# Designing a minibinder for a Dyadobacter ferredoxin subunit

The target was a Dyadobacter ferredoxin subunit of nitrite reductase or of a ring-hydroxylating dioxygenase, possibly just one domain of it.

Target sequence: MKRLFYIPLFLIIAFACSEDKDAVQADSFIPNSDTKWLLTETEQTVNGKKVWTTVNTLQPEYIIFRYDGVILNGDGKANCCSPKSLLINNKNFEIKPQAEISYSADCAGVFCAPCPVWDVEMNGNEMIIAQCQNPRNKYIRQ

Starting binder sequence: GERFEDVEVVRREGARLYLRARDEDGREYDLEVDLSGGFRIIAREPPEELPEAALEVARRYLQQ

The predicted pose of the binder on its target:
Amino acid sequence: MKRLFYIPLFLIIAFACSEDKDAVQADSFIPNSDTKWLLTETEQTVNGKKVWTTVNTLQPEYIIFRYDGVILNGDGKANCCSPKSLLINNKNFEIKPQAEISYSADCAGVFCAPCPVWDVEMNGNEMIIAQCQNPRNKYIRQ
Amino acid sequence: GERFEDVEVVRREGARLYLRARDEDGREYDLEVDLSGGFRIIAREPPEELPEAALEVARRYLQQ
Repeated sequence: MKRLFYIPLFLIIAFACSEDKDAVQADSFIPNSDTKWLLTETEQTVNGKKVWTTVNTLQPEYIIFRYDGVILNGDGKANCCSPKSLLINNKNFEIKPQAEISYSADCAGVFCAPCPVWDVEMNGNEMIIAQCQNPRNKYIRQ
Repeated sequence: GERFEDVEVVRREGARLYLRARDEDGREYDLEVDLSGGFRIIAREPPEELPEAALEVARRYLQQ
């Protein structure tokens, strides 16, 4: 007889405790979501000066931000490497997936450099991403 | 054995560096460093832990 009282009470508490609505509401909007950003330049240091170097690749590289902050590649598969949050024009956006994430099978052989926050500057048709101590990357809106 | 004694850049193609690394047991790895996709190491036969030496060699190469 005590188990019947525990089961109903436990289920009610579990439903009330399973709401993540507050975390989603705080960080649900990414500016320029679904925009396709083409990688065009990487920053290098040459003779003590930082310079932008054009990326010349046979295959173009893209980043797309999903509305919930999930980072997608140009093919719509999720990037193997993701921070915990994006700092976009000095505004923090915590990445909390709200829909299914589809990863490429290639992620099985990938090591990600640990970087919990990406610093993102969006200025019109240009975006610059700094991933911790790594060289910065410049993208152009498509 | 996750320490690497020898890491060198073999070549660069766009935003990707191709490295050769050897660990302290003499095992060799062919590594690719993708500079754009979260600064990630891609390996056909990956080591158990992130090869920090490979990341540092890649960063130094880009600071010439």

All structures and effects on binding here were computed, not measured, and reflect how a structure prediction model judged the interface.

## The binder's helix and fourth strand

Trial 1 made two changes in the binder's helix, L55V and Q63R. L55 had rested against target A113, and Q63 had grazed target T45. The variant ranked better and became the working design. V55 and R63 kept those contacts, while backbone hydrogen bonds to target G109 and T45 disappeared, so the contacts did not explain the gain.

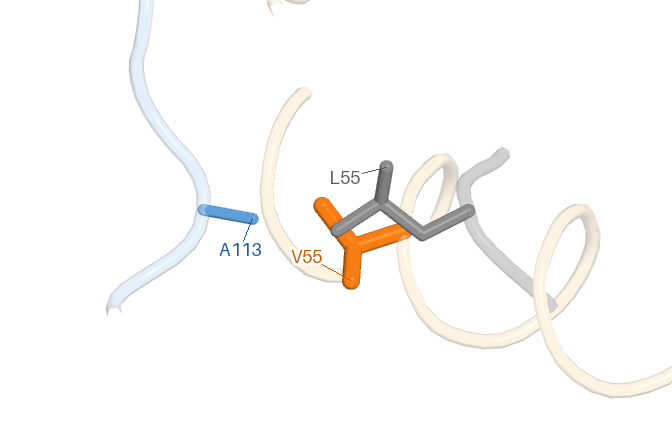
L55V beside target A113, with the old side chain gray, the new one orange and target residues blue. Throughout, dashed lines are the polar contacts of just the one model drawn; the discussion ignores those that don't recur across predictions.

Trial 2 combined L19I, in the binder's second strand, with R40Q, in its fourth. L19 had no steady target contact, whereas R40 lay against target C81 and V110. The pair came out behind in the prediction, and the model could not place the binder reliably.

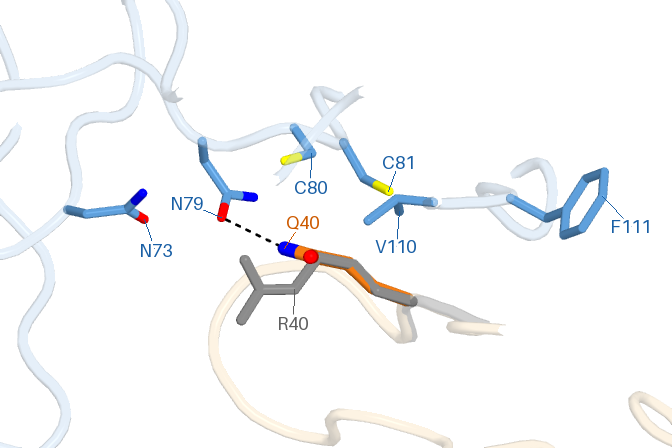
R40Q near target N79, C81 and V110.

Trial 3 made R40Q alone, shortening the side chain beside target C81 and V110 and removing its charge. This too ranked worse, with an uncertain binding position. In this background, arginine's long side chain may have supplied useful packing.

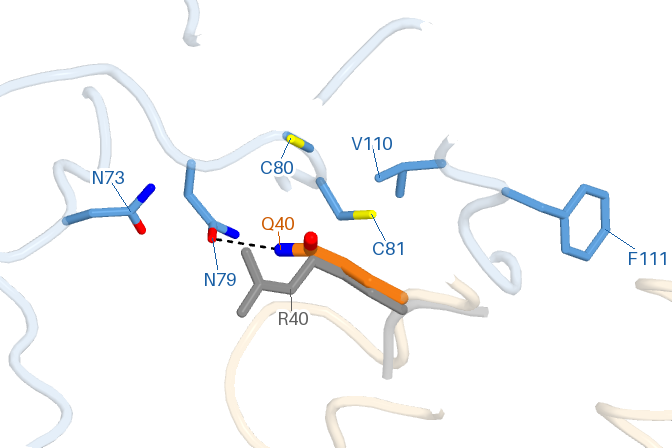
R40Q with target N79, C80, C81 and V110.

## The central loop and its surroundings

Trial 4 joined D34E, in the binder's third strand, to L62A, in its helix. D34 sat near the similarly charged target E61, and L62 leaned on target P135. The changes were predicted to destabilize the complex greatly, and no dependable arrangement emerged. Alanine may have left a gap at the proline, or the longer acid may have increased repulsion.

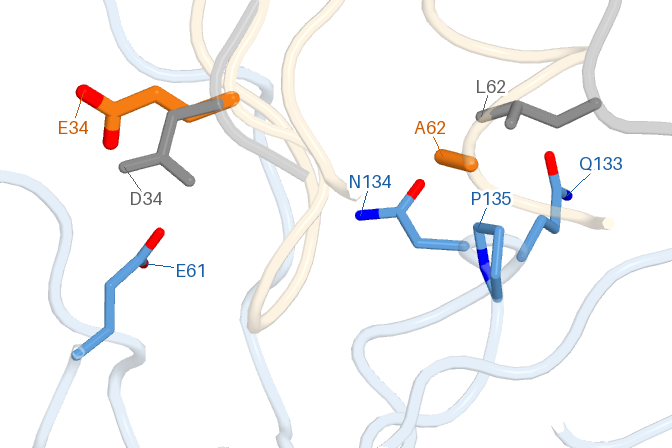
L62A and D34E, laid onto the earlier pose, near target E61 and P135.

Trial 5 put S36H and G38W into the binder's central loop. S36 had hydrogen-bonded to target E61, and the backbone of G38 to target Q131. The variant ranked worse and could not be docked with confidence. Bulky rings may have crowded a loop that relied on close polar contacts.

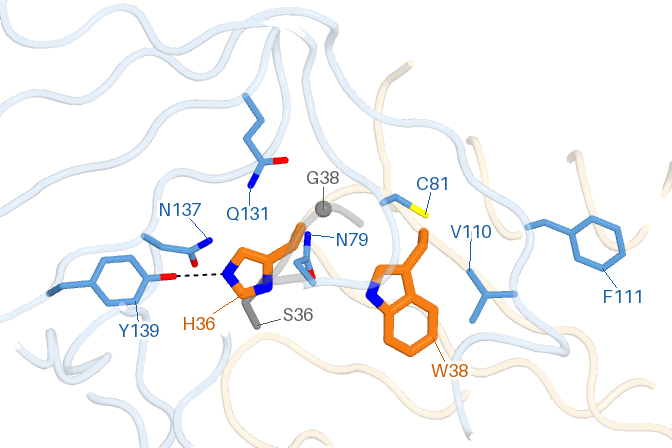
S36H and G38W near target N79, V110, Q131 and Y139.

Trial 6 introduced G37S in that loop and I42T in the fourth strand. G37 had brushed target N79, C81 and Q131, and I42 had skimmed target G109 and V110. The pair was expected to reduce affinity, and its placement was unclear. Losing either glycine's backbone freedom or isoleucine's hydrophobic surface could have been responsible.

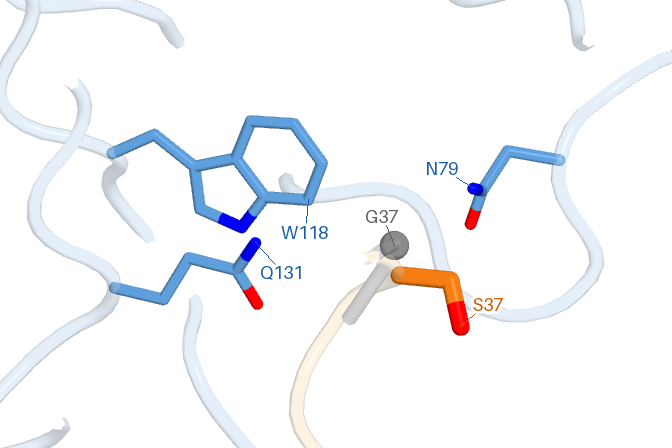
G37S near target N79, W118 and Q131.

## Around target F111, A113 and P135

Trial 7 made R59M and L62M in the helix. R59 then had only slight contact with target A113, P114 and N134, while L62 met target P135. The ranking hardly moved, and neither change was kept. M62 still covered the proline and M59 grazed A113. The binder shifted, bringing its F39 against target F111 and drawing its R40 away from target V110, perhaps an even trade.

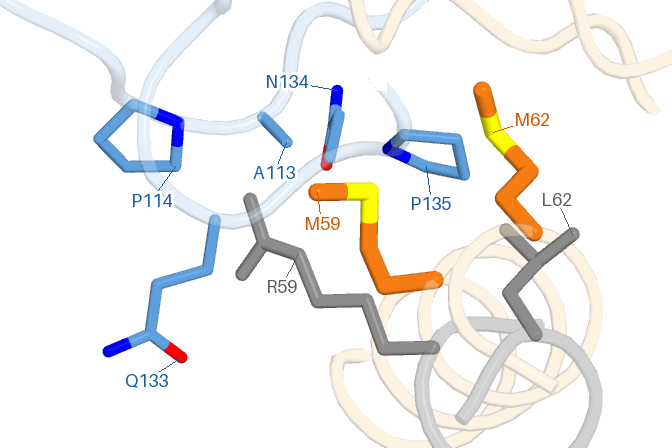
L62M and R59M near target A113, P114, N134 and P135.

Trial 8 paired I41K, in the fourth strand, with P51I, in the helix. Both old residues had touched target F111, and I41 also formed a backbone-to-backbone hydrogen bond with it. The variant fell far behind in the prediction, without a trustworthy pose. A charge probably suited this aromatic patch poorly, although replacing the rigid proline may also have mattered.

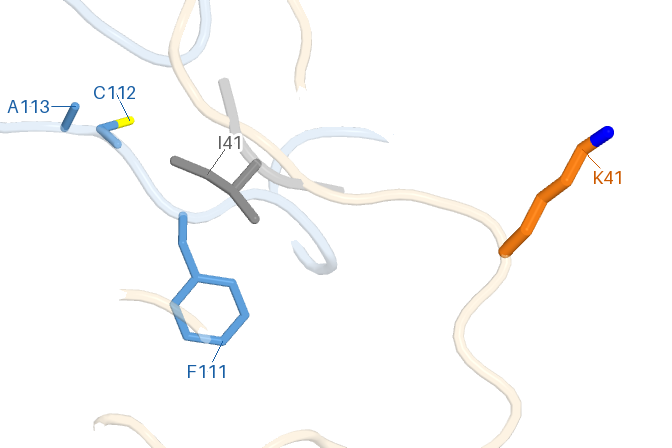
I41K, laid onto the earlier pose, near target F111, C112 and A113.

Trial 9 combined F39M, at the end of the central loop, with R40Q. F39 had pressed against target A113 and N134, and R40 against target C81 and V110. This variant ranked far better and became the working design. M39 stayed against A113 and gained a backbone-to-backbone hydrogen bond with it, while Q40 kept the old packing and added a hydrogen bond to target N79.

Flexible methionine may have let the backbone settle where glutamine could reach its partner. R40Q alone had ranked worse, so its value apparently depended on its neighbor. F39M was never tried alone.

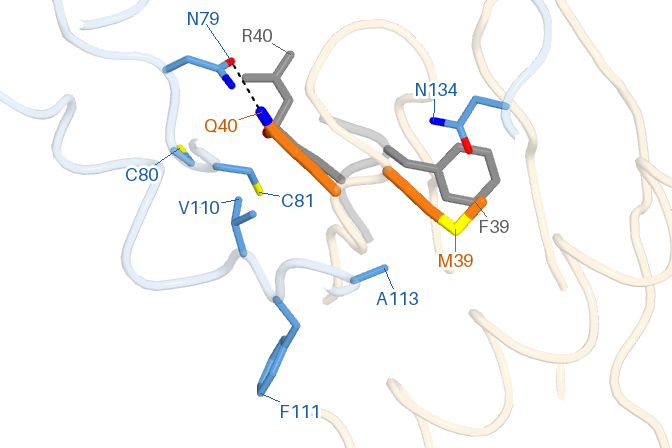
R40Q and F39M near target N79, C81, V110 and A113.

## The edges of the interface

Trial 10 made A15V in the loop after the binder's first strand, where alanine had only just reached target L39, T42 and N137. The change was expected to enhance affinity and was carried forward. V15 nestled against L39 and T42, suggesting that its extra methyl groups filled spare room. Binder R12 also gained contact with target P135, though binder G38 lost its hydrogen bond to target Q131.

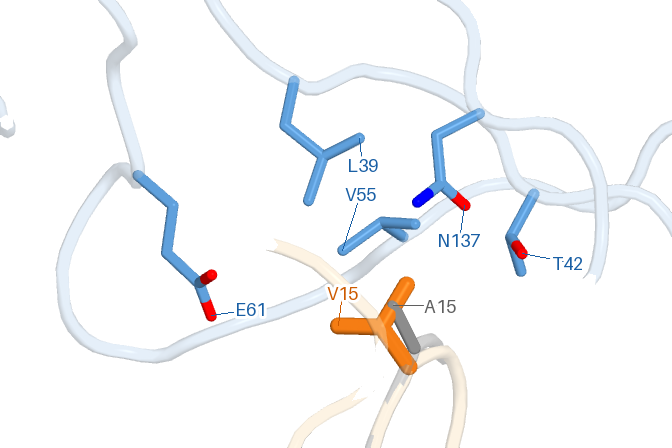
A15V near target L39, T42 and N137.

Trial 11 made Q40R and R59E. Q40 had been hydrogen-bonded to target N79, and R59 by now lay along target Q133, hydrogen-bonding to it and to the backbone of target P114. The prediction put this variant far behind. R40 retained the packing but lacked the N79 bond, and E59 had no lasting contact, plausibly because glutamate cannot donate hydrogen bonds as arginine does. Binder R12 also lost its links to target T42, E43 and P135. New contacts, including a salt bridge from binder R16 to target E61, did not compensate.

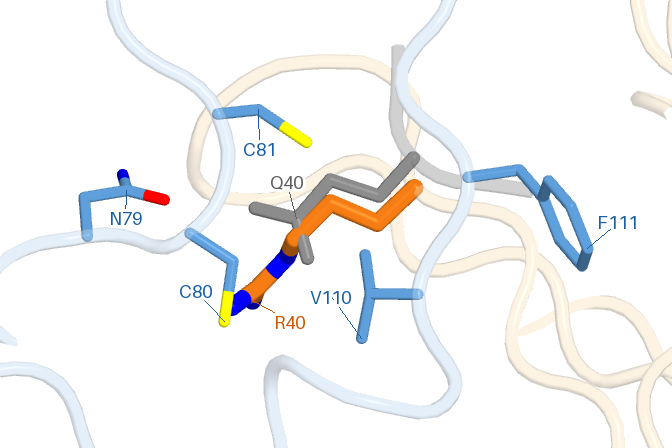
Q40R near target N79, C81 and V110.

## Strand pairing and the neighboring loop

Trial 12 combined L19I, still away from the target, with I41V, where isoleucine met both the backbone and side chain of target F111. Predicted binding was about the same, and the working design stayed as it was. I19 made no steady contact, and V41 preserved both interactions.

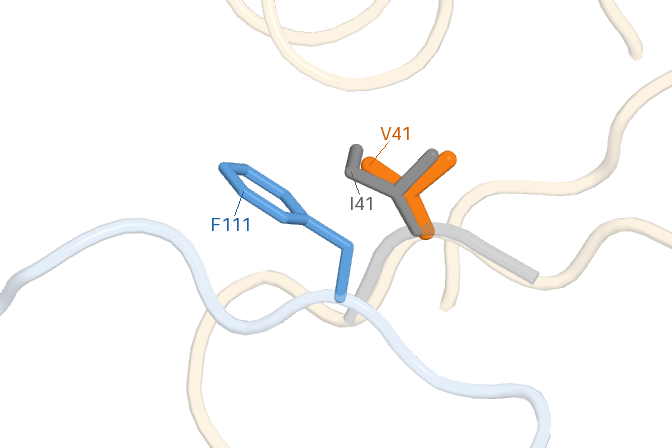
I41V beside target F111.

Trial 13 made I41M alone at that same contact with target F111. It ranked far worse. M41 kept its local interactions and binder R16 gained a salt bridge to target E61, but binder L35 lost its packing against target N134, as did binder E52 against F111. The cause was not obvious locally. Methionine lacks the branch near the backbone that isoleucine and valine share, and may have supported the strand less well.

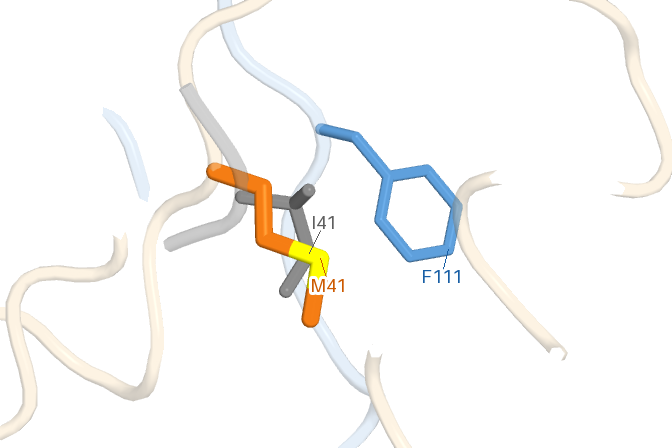
I41M beside target F111.

Trial 14 paired D34S with I41V, changing the acid near target E61 and the isoleucine against target F111. The variant came out level in the prediction and was not adopted. V41 held its contacts, while S34 had no steady partner. Removing the like charge brought no evident benefit, suggesting that the repulsion was minor.

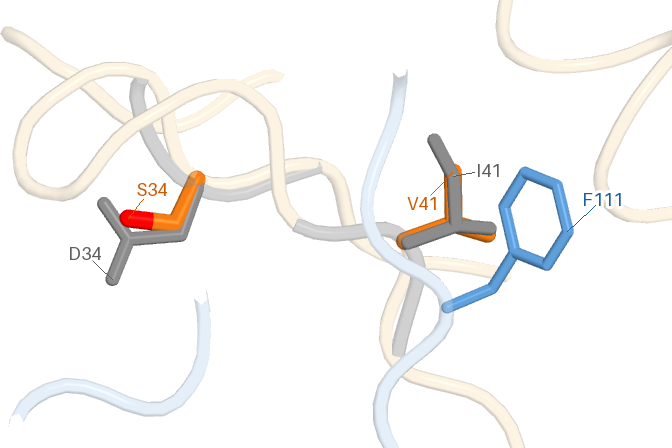
I41V and D34S, with target F111.

Trial 15 introduced A43S, in the loop after the fourth strand, and L62I. A43 had lightly touched target G109, and L62 had covered target P135. The pair was predicted to destabilize the complex severely, leaving the binder's position unresolved. Isoleucine's early branch suits helices less well than leucine and may have fitted the proline poorly, but serine's share was not separated.

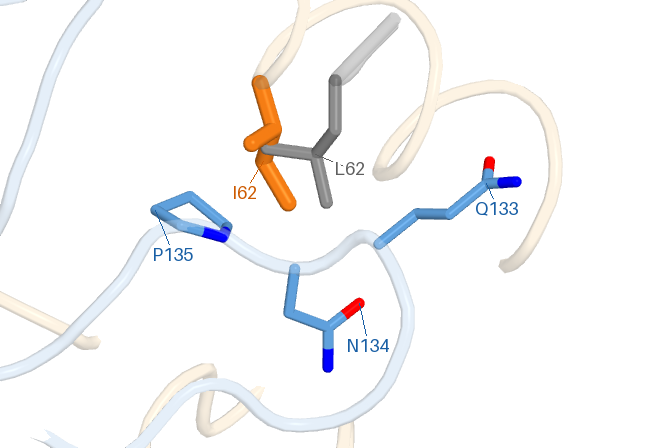
L62I near target Q133, N134 and P135.

Trial 16 made L35A and G38Y in the central loop. L35 had lain against target N134 and P135, with backbone hydrogen bonds to target N134 and N137, and the backbone of G38 had also bonded to N134. The variant ranked far worse. A35 kept only the N134 contacts, Y38 met target C80 and V110, and the binder shifted, pulling its R12 from target T42, E43 and Q44. A smaller anchor, a bulkier loop, or both may have unseated it.

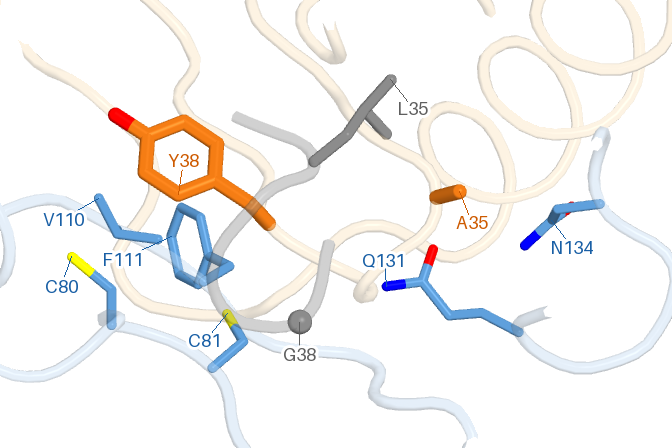
G38Y and L35A, with the old binder laid onto the new pose, near target C80, V110 and N134.

Trial 17 made I41V by itself, beside target F111. Expected affinity was essentially unchanged, and isoleucine was retained. Valine kept the backbone bond and the packing, so isoleucine's extra carbon appeared dispensable.

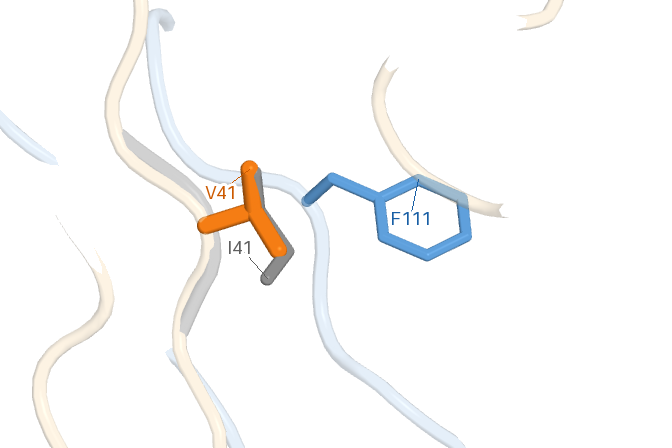
I41V with target F111.

## The interface as a whole

The best design carried A15V, F39M, R40Q, L55V and Q63R. It ranked far better than the start, and its interface was predicted with confidence.

Final sequence: GERFEDVEVVRREGVRLYLRARDEDGREYDLEVDLSGGMQIIAREPPEELPEAAVEVARRYLRQ

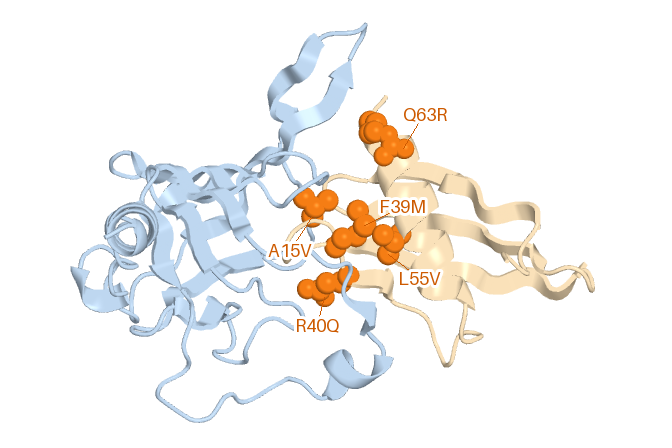
The final complex, with the target pale blue, the binder pale orange and the changed side chains as orange spheres.

The predictions favored backbone pairing of binder positions 39 and 41 with target A113 and F111. They preferred methionine at 39 together with glutamine at 40, whose amide reached target N79, and isoleucine or valine at 41. Hydrophobic contacts surrounded this core: binder P51 and V55 met target F111, binder V15 met target L39 and T42, and binder L35 and L62 met target P135. Binder R12 and R59 supplied hydrogen bonds at the edges, and the small S36, G37 and G38 lay close enough to bond to target E61, N79 and N134.

The clearest changes to avoid were methionine at 41 and glutamine at 40 while phenylalanine remained at 39. The predictions also disfavored larger residues at 36 to 38, alanine at 35, lysine at 41, glutamate at 59, and alanine or isoleucine at 62, although each of these was tried only alongside another change.